Biochemist: The target is a DNA-binding winged helix-turn-helix protein from Burkholderiaceae, possibly just one domain: MTVTERPANYGTSMIGLGRFQIDLEMRTLHQSGTLVPVGSRAFDILAVLVSAAGRLVTKDELLDSVWPKTVVEENNIQVHLSALRKILGEDRNLIVTIPGRGYQLRQRPVESRAPAVESRAF

The starting binder is a nanobody, numbered sequentially along its chain: QVQLVETGGGLVQPGGSLRLSCAASGFKFIASAMGWARQVPGKGLEWVSYINVLGHAKYQDSVKGRFTISRDNAKSTVYLQMNSLKPEDTAVYYCATNWRLYGDEIGADSWGQGTQVTVSS

Modelled complex:
């Protein structure tokens, strides 16, 4: 990158998530270059989980991170996780519920013998 | 590699103000929760404030109302505005990446070298 200084797929805000890309700056989710509609709170949950990068996020930590000024029941997390899992489809298992404790992104293994295609899909 | 450079420390009288800056590079700043911790001489490391990926801030009780954390994702920089400084705020202040807090126990992936804040007459 000699002129613009940024690779298209390595921008400061884009992160790969299975077949999807999350744009933290624009607050958007994409699949194969196409915008995928996602609710604001569902997006916020996903962003927190991505930021945790596979670490366990407790129920209280997630509630406090996404709803810092609102009294919200833990059941609201499940509503948004259900929506996220529907959107992710075959990638739904990337979001793991740890019963009684919280949630995390699967620490992926990317030992799926992934071809060079994943490096292009950033 | 990850680099965190804290600036803005110094000597200030009680009641004064300082603004700390932490310039970051070598990682996806926008995806990282960022935090400030401090170490008072003769004591352990103590969390001060942190700001998550959504821009929501948290503060240790002893600094609430006096300190304000903020982030500028375009500049990959996190700030700590410290007002109404007290002698007990004297410490080395450290910036850290991928911040997480479990009770009062701090987790972080990388730390800066720190900047000294001294509050004294």
């Amino acid at each position: 990158m000699t002129v613009t200084e940024r690779p298209a797929n390595y921008g400061t805000s884009m992160i790969g998530l299975g077949r999807f890309q999350i744009d933290l700056e624009m607050r958007t989710l994409h699949q194969s270059g196409t915008l995928v509609p996602v609710g604001s709170r569902a997006f916020d949950i996903l962003a927190v989980l991505v930021s945790a990068a596979g670490r366990l996020v407790t129920k209280d930590e997630l509630l406090d991170s996404v709803w810092p000024k609102t009294v919200v029941e833990e059941n609201n997390i499940q509503v948004h996780l259900s929506a996220l899992r529907k959107i992710l489809g075959e990638d739904r298992n990337l979001i793991v519920t740890i019963p009684g404790r919280g949630y995390q992104l699967r620490q992926r293994p990317v030992e799926s013998r992934a071809p060079a295609v994943e490096s292009r899909a950033f | 590699q990850v680099q965190l450079v804290e600036t803005g420390g110094g000597l200030v009288q009680p009641g004064g103000s300082l603004r700390l800056s932490c310039a970051a590079s070598g990682f996806k700043f926008i995806a990282s929760a960022m935090g400030w911790a401090r170490q008072v001489p003769g004591k352990g490391l103590e969390w001060v404030s942190y700001i998550n990926v959504l821009g929501h801030a948290k503060y240790q009780d002893s600094v609430k109302g006096r300190f304000t954390i903020s982030r500028d994702n375009a500049k990959s920089t996190v700030y700590l505005q410290m007002n109404s400084l007290k002698p007990e705020d004297t410490a080395v202040y450290y910036c850290a990446t991928n911040w997480r807090l479990y009770g009062d126990e701090i987790g972080a992936d990388s730390w800066g070298q720190g900047t000294q804040v001294t509050v004294s007459s």

How does it sit?

Structural biologist: All the structures are computed, and every change in binding reflects how a prediction model rates the interface, not a measurement. In the binder's CDR2 loop, Val53 and Leu54 rest on a helical patch around target Val48, Asn52 and His56 hydrogen-bond to the backbone of target Ser65, and Lys58 pairs with target Asp64. In CDR1, Lys28 and Ile30 lie against target Ile15 and Leu24 respectively, and Ala31's backbone bonds to target Ser51. CDR3 sets Arg100 against target Arg55. This design is our initial reference, the one to beat.

Biochemist: What happens with methionine in place of the binder's Val53?

Structural biologist: Predicted affinity decreases. Valine fits against target Ala47, Val48 and Ser51, while methionine leaves the binder without a reliable placement. The spot probably suits a short side chain.

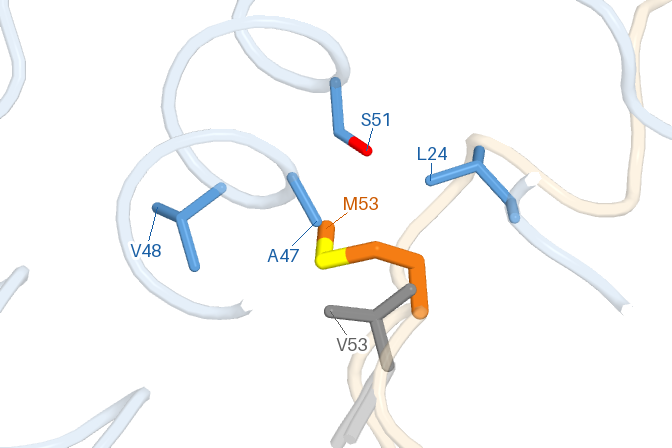
Methionine in place of Val53 near target Ala47, Val48 and Ser51, with the old side chain gray, the new one orange and target residues blue. Only one of the repeated predictions is pictured each time, with dashes for its possible hydrogen bonds; the discussion ignores those that don't recur across predictions.

Biochemist: And phenylalanine in place of Leu54?

Structural biologist: That is computed to be strongly unfavorable. Leucine nestles among target Asp44, Val48 and Val66, but with phenylalanine no convincing complex emerges. A rigid ring may fit poorly there.

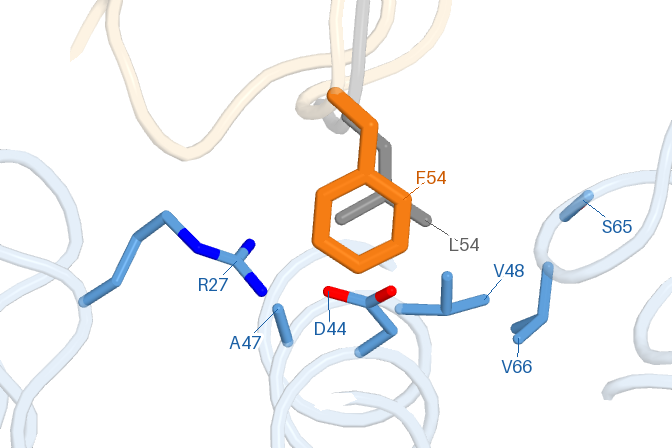
Phenylalanine in place of Leu54, overlaid on the earlier pose near target Asp44, Val48 and Val66.

Biochemist: What about asparagine in place of His56, glycine in place of Asn98 and histidine in place of Arg100?

Structural biologist: Predicted affinity increases, and this becomes the reference. Asn56 keeps histidine's contacts with target Ser65 and Pro68, and position 98 has no steady partner either way. His100 hydrogen-bonds to target Arg55, where arginine put two positive charges together. Relieving that repulsion plausibly helps, though the substitutions aren't separated. The binder shifts, losing Lys58's salt bridge.

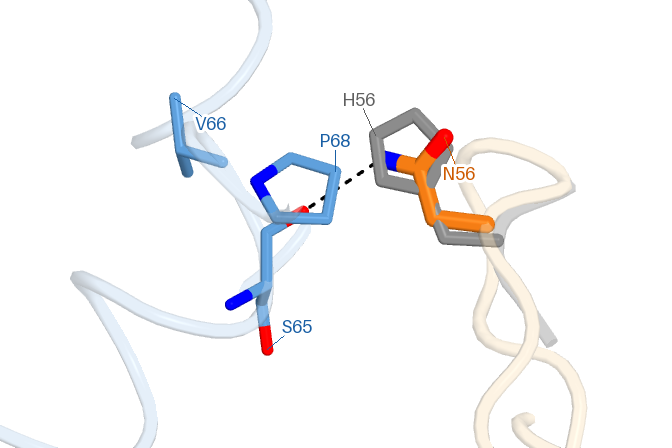
Asparagine in place of His56, beside target Ser65, Val66 and Pro68.

Biochemist: How does serine in place of Ala31 fare?

Structural biologist: It is much less likely to bind, by the model, which cannot settle on a pose. Alanine bonds to target Ser51 through its backbone, which serine shares, so that contact doesn't explain the result.

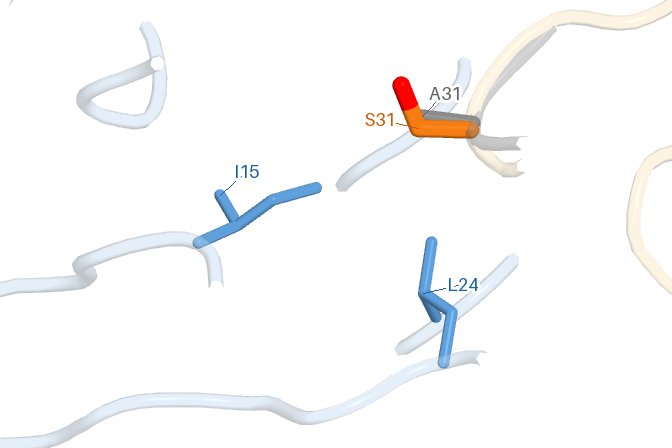
Serine in place of Ala31, with target Ile15 and Leu24.

Biochemist: Suppose we have valine in place of Lys28, threonine in place of Ile30 and isoleucine in place of Leu54?

Structural biologist: Predicted affinity decreases sharply, and the placement becomes uncertain. All three original residues lie against the target. Threonine brings polarity beside target Leu24, and isoleucine branches earlier than leucine, but neither can be singled out.

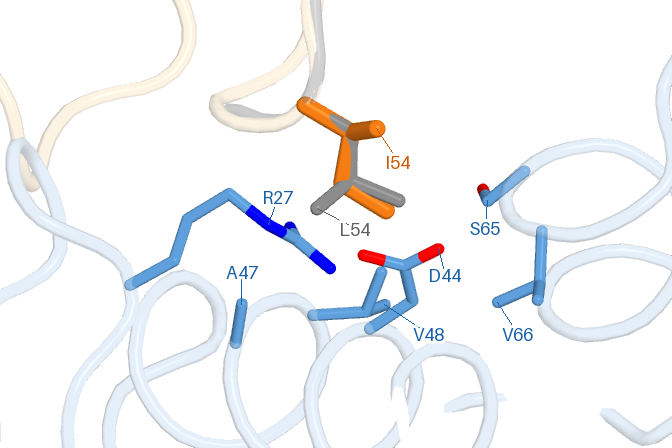
Isoleucine in place of Leu54, near target Asp44, Val48 and Val66.

Biochemist: And histidine in place of Lys28, leucine in place of Val53 and tyrosine in place of Leu54?

Structural biologist: The combination is computed to be very unfavorable, with no dependable binding mode. Both residues on the target's Val48 patch grow, so crowding is plausible, although His28 could contribute.

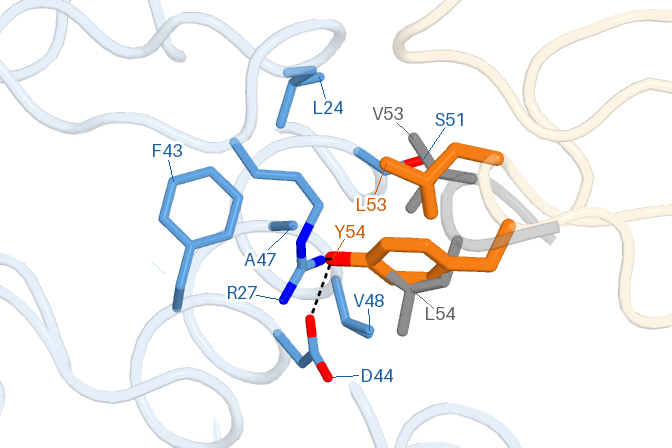
Leucine in place of Val53 and tyrosine in place of Leu54, near target Asp44, Ala47, Val48 and Ser51.

Biochemist: What of threonine in place of Ser32, tryptophan in place of Asn56 and arginine in place of Lys58?

Structural biologist: This design is less likely to bind, by the model. Tryptophan spreads over target Glu61, Asp64 and Ser65, giving up asparagine's hydrogen bond and its contact with Pro68. Thr32 and Arg58 find no steady partners. The binder moves, and its Ile30 leaves target Leu24 while Ala31 loses target Ser51, perhaps outweighing the new packing.

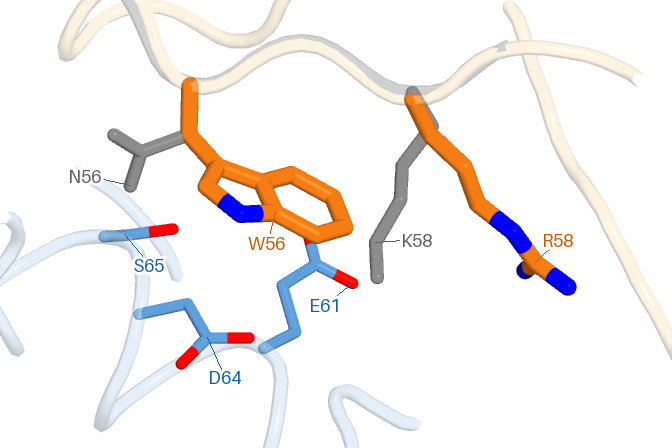
Tryptophan in place of Asn56 and arginine in place of Lys58 near target Glu61, Asp64 and Ser65, with the old binder overlaid on the new pose.

Biochemist: How about methionine in place of Ala33?

Structural biologist: There is a large decrease in predicted affinity. Alanine grazes target Ser51, whereas methionine brushes target Glu61 and seems to displace the binder. Lys58 regains its salt bridge, but Ala31 and His100 lose their hydrogen bonds and Val53 leaves target Val48.

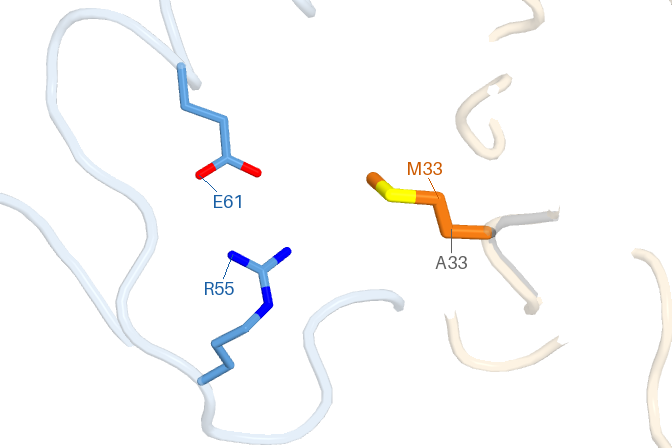
Methionine in place of Ala33 near target Arg55 and Glu61, with the old binder overlaid on the new pose.

Biochemist: And histidine in place of Leu54?

Structural biologist: The binder is far less likely to bind, by the model, and has no clear placement. Like phenylalanine, histidine is a flat ring, and presumably cannot copy leucine's fit against target Val48 and Val66.

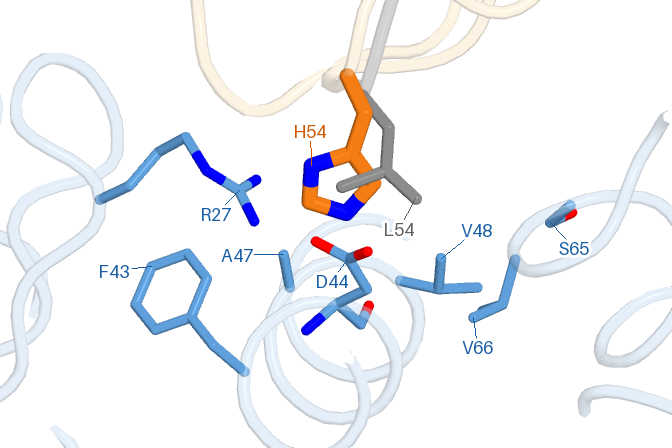
Histidine in place of Leu54, overlaid on the earlier pose near target Asp44, Val48 and Val66.

Biochemist: What comes of valine in place of Ile30, proline in place of Asn52 and serine in place of Asn56?

Structural biologist: Together they are computed to be highly unfavorable, leaving the pose unresolved. Valine has less reach toward target Leu24 and Glu25, and both asparagines that bond to target Ser65 are gone. Any of these could matter.

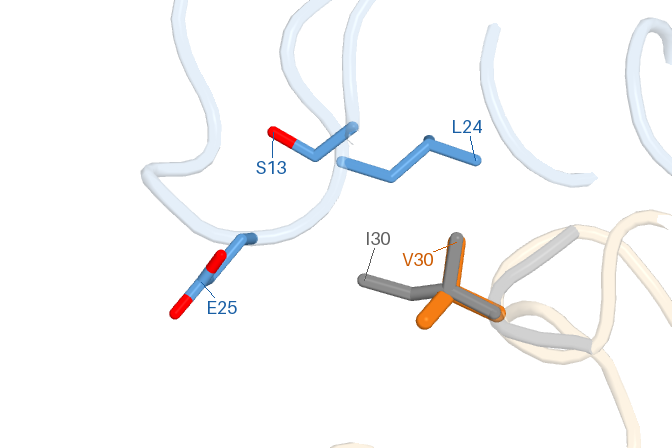
Valine in place of Ile30, overlaid on the earlier pose near target Ser13, Leu24 and Glu25.

Biochemist: What about threonine in place of Lys28, leucine in place of Asn56 and arginine in place of Glu105?

Structural biologist: This one is more likely to bind, by the model, and takes over as the reference. Thr28 only skims target Glu111, dropping lysine's bond to target Thr12. Leu56 loses the Ser65 bond but keeps nonpolar contact with target Pro68. Arg105 packs against target Phe122 and bonds to its backbone, where glutamate had no steady partner. As the binder shifts, Asn52 switches to Ser65's side chain, Lys58 pairs with target Asp64 again and His100 loses its hydrogen bond. No single substitution can take the credit.

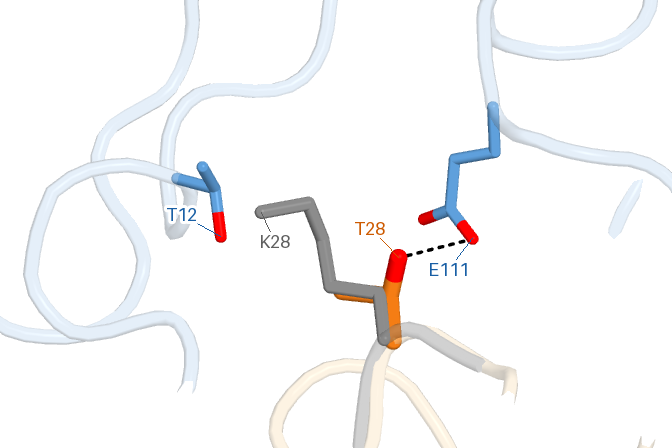
Threonine in place of Lys28 near target Thr12 and Glu111, with the old binder overlaid on the new pose.

Biochemist: And serine in place of Leu56, tyrosine in place of His100 and leucine in place of Asp109?

Structural biologist: Predicted affinity decreases steeply, and no trustworthy pose remains. Leucine cannot replace Asp109's salt bridge to target Arg55, tyrosine adds bulk beside that arginine, and serine offers target Pro68 little surface. Their effects can't be separated.

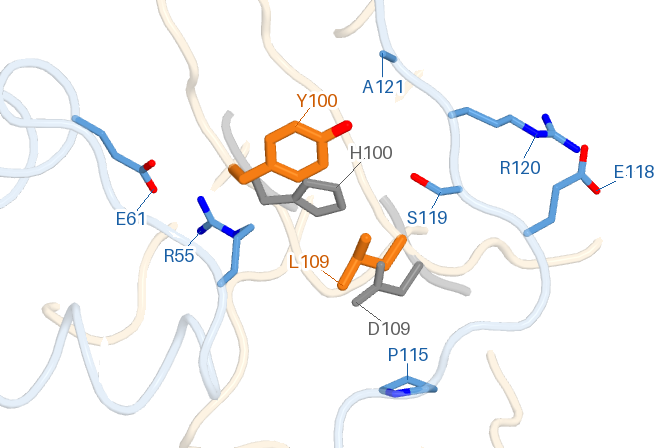
Tyrosine in place of His100 and leucine in place of Asp109, with target residues including Arg55, Glu61 and Arg120.

Biochemist: How about methionine in place of Val53, tyrosine in place of Gly98 and leucine in place of Arg105?

Structural biologist: The set is computed to be markedly unfavorable, with no secure docking. Met53 already fared poorly alone, leucine cannot make arginine's bond to target Phe122, and tyrosine may crowd target Arg55.

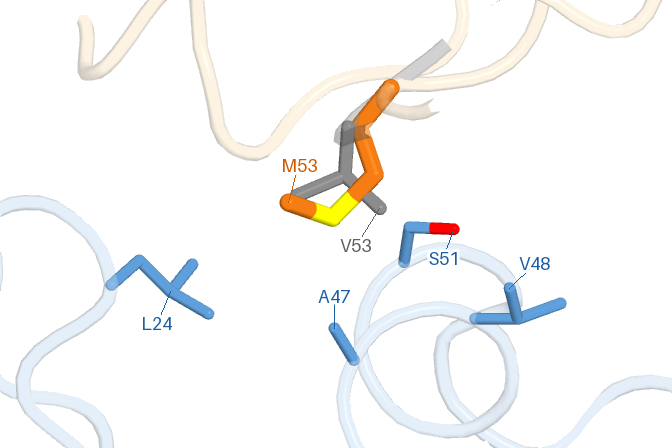
Methionine in place of Val53, near target Leu24, Ala47, Val48 and Ser51.

Biochemist: What happens with lysine in place of Asn52, glutamine in place of Arg105 and methionine in place of Gly107?

Structural biologist: Predicted affinity decreases greatly. Lys52 trades the bond to target Ser65 for a salt bridge with Asp64. On the target's tail, Met107 adds packing while Gln105 loses arginine's hydrogen bond. Meanwhile Val53 comes off target Ala47 and Val48, and Asp109 off target Arg55, losses the new contacts apparently cannot offset.

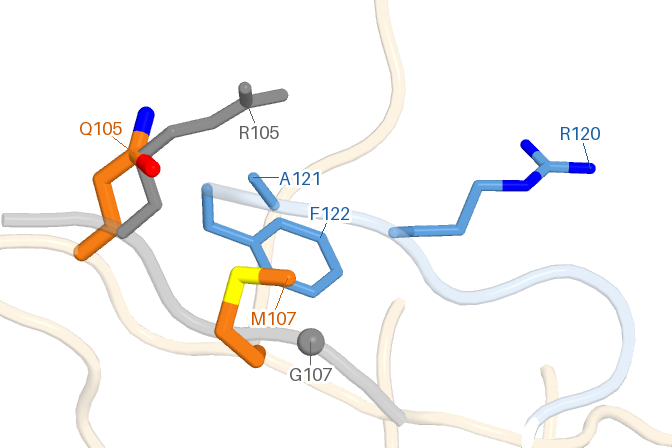
Glutamine in place of Arg105 and methionine in place of Gly107, beside target Arg120, Ala121 and Phe122.

Biochemist: And isoleucine in place of Leu101, phenylalanine in place of Ala108 and aspartate in place of Ser110?

Structural biologist: These are computed to be unfavorable. Ile101 still meets target Glu61, but Phe108 loses alanine's backbone bond to target Arg120, and Asp110 loses serine's faint contact with the tail. The binder shifts and Val53 slips off target Val48, which may explain the decline.

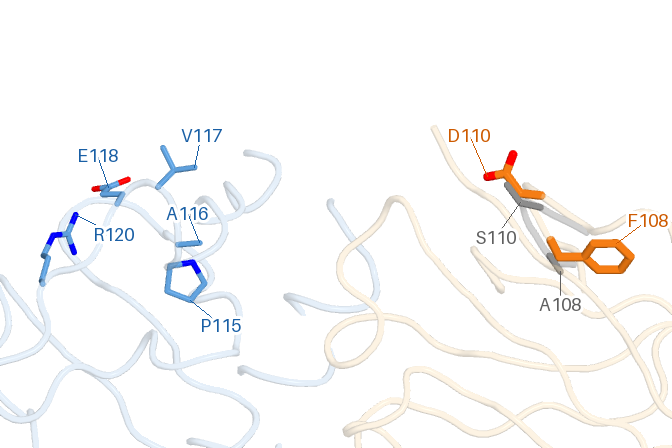
Phenylalanine in place of Ala108 and aspartate in place of Ser110, with target Pro115 through Glu118 and Arg120.

Biochemist: What does proline in place of Ser32 do?

Structural biologist: It makes the design much less likely to bind, by the model. Either residue just grazes target Ser51, but the binder moves and Ile30 parts from target Leu24 and Glu25. Proline's constrained backbone probably reshapes CDR1.

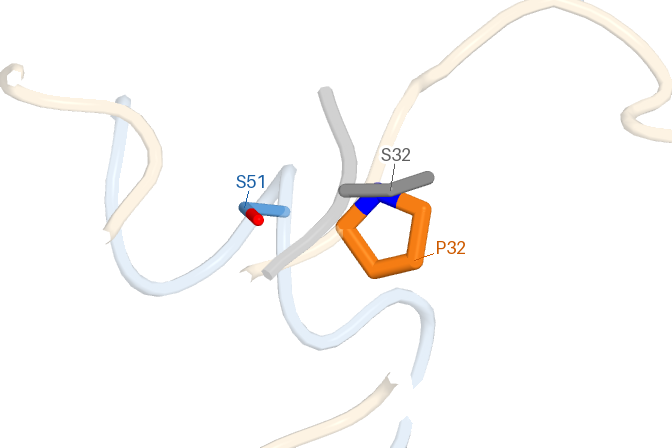
Proline in place of Ser32, beside target Ser51.

Biochemist: And isoleucine in place of Asn52?

Structural biologist: Predicted affinity decreases heavily, and the model finds no firm placement. Isoleucine cannot make asparagine's hydrogen bond to target Ser65, suggesting this position needs a compact polar group.

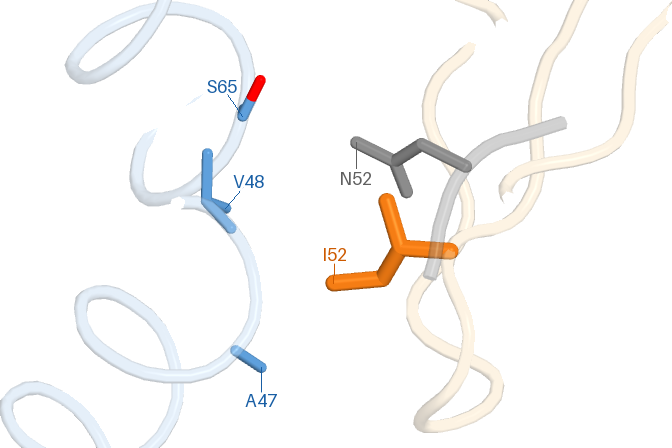
Isoleucine in place of Asn52, near target Ala47, Val48 and Ser65.

Biochemist: How about asparagine in place of Gly98?

Structural biologist: Restoring the starting residue is computed to be favorable, giving a new reference. Glycine brushes target Arg55 and asparagine has no steady partner, so direct contacts don't explain it; asparagine may steady CDR3. The binder shifts, bringing Thr28 onto target Ile15, while Leu101 and Trp111 leave target Glu61 and Arg120.

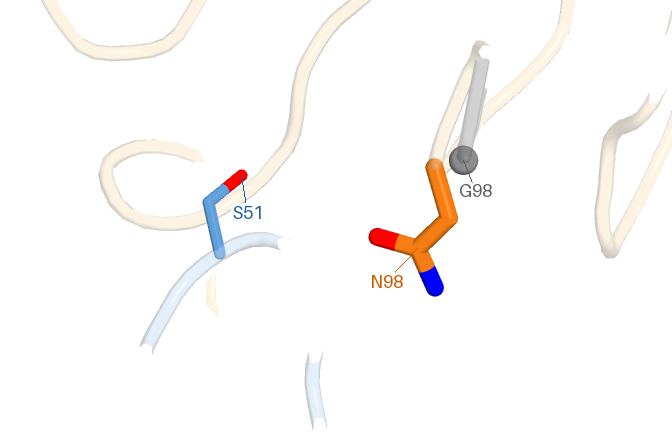
Asparagine in place of Gly98, with target Ser51.

Biochemist: Which design comes out best overall?

Structural biologist: That one, with a confidently modelled interface and a predicted affinity far above the start's. It carries threonine in place of Lys28, leucine in place of His56, histidine in place of Arg100 and arginine in place of Glu105.

Its sequence is: QVQLVETGGGLVQPGGSLRLSCAASGFTFIASAMGWARQVPGKGLEWVSYINVLGLAKYQDSVKGRFTISRDNAKSTVYLQMNSLKPEDTAVYYCATNWHLYGDRIGADSWGQGTQVTVSS

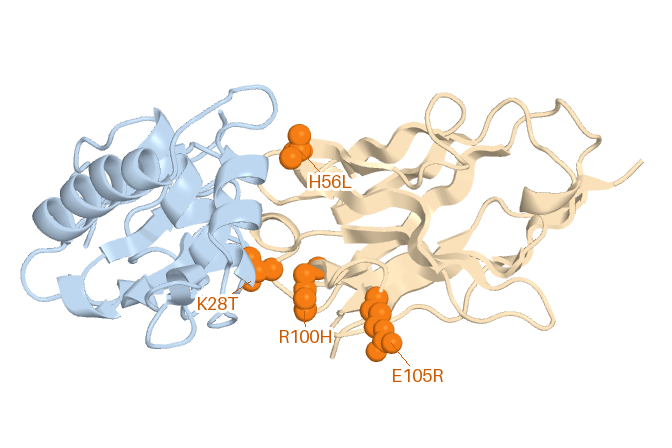
The whole final complex, with the target pale blue, the binder pale orange and side chains that differ from the start as orange spheres.

Biochemist: So what does this target want from a binder?

Structural biologist: The predictions favor modestly sized nonpolar side chains on its helical patch: Val53 against target Ala47, Val48 and Ser51, and Leu54 against target Asp44, Val48 and Val66. Around them, they favor Asn52 bonding to target Ser65, Leu56 on target Pro68 and Lys58 paired with target Asp64. CDR1 contributes Ile30 on target Leu24, Ala31's backbone bond to target Ser51, and Thr28, which meets target Ile15 and bonds to Glu111. In CDR3, they favor Asn98 over glycine and, more tentatively, histidine over a positive charge beside target Arg55.

They disfavor a longer side chain at binder position 53, rings at 54, isoleucine at 52, and disturbing CDR1 with serine at 31, proline at 32 or methionine at 33. Contacts with the target's tail, even Arg105's, are not among the final design's main ones, and designs that gain contacts while pulling Val53 or Ile30 off their partners are predicted to bind less well.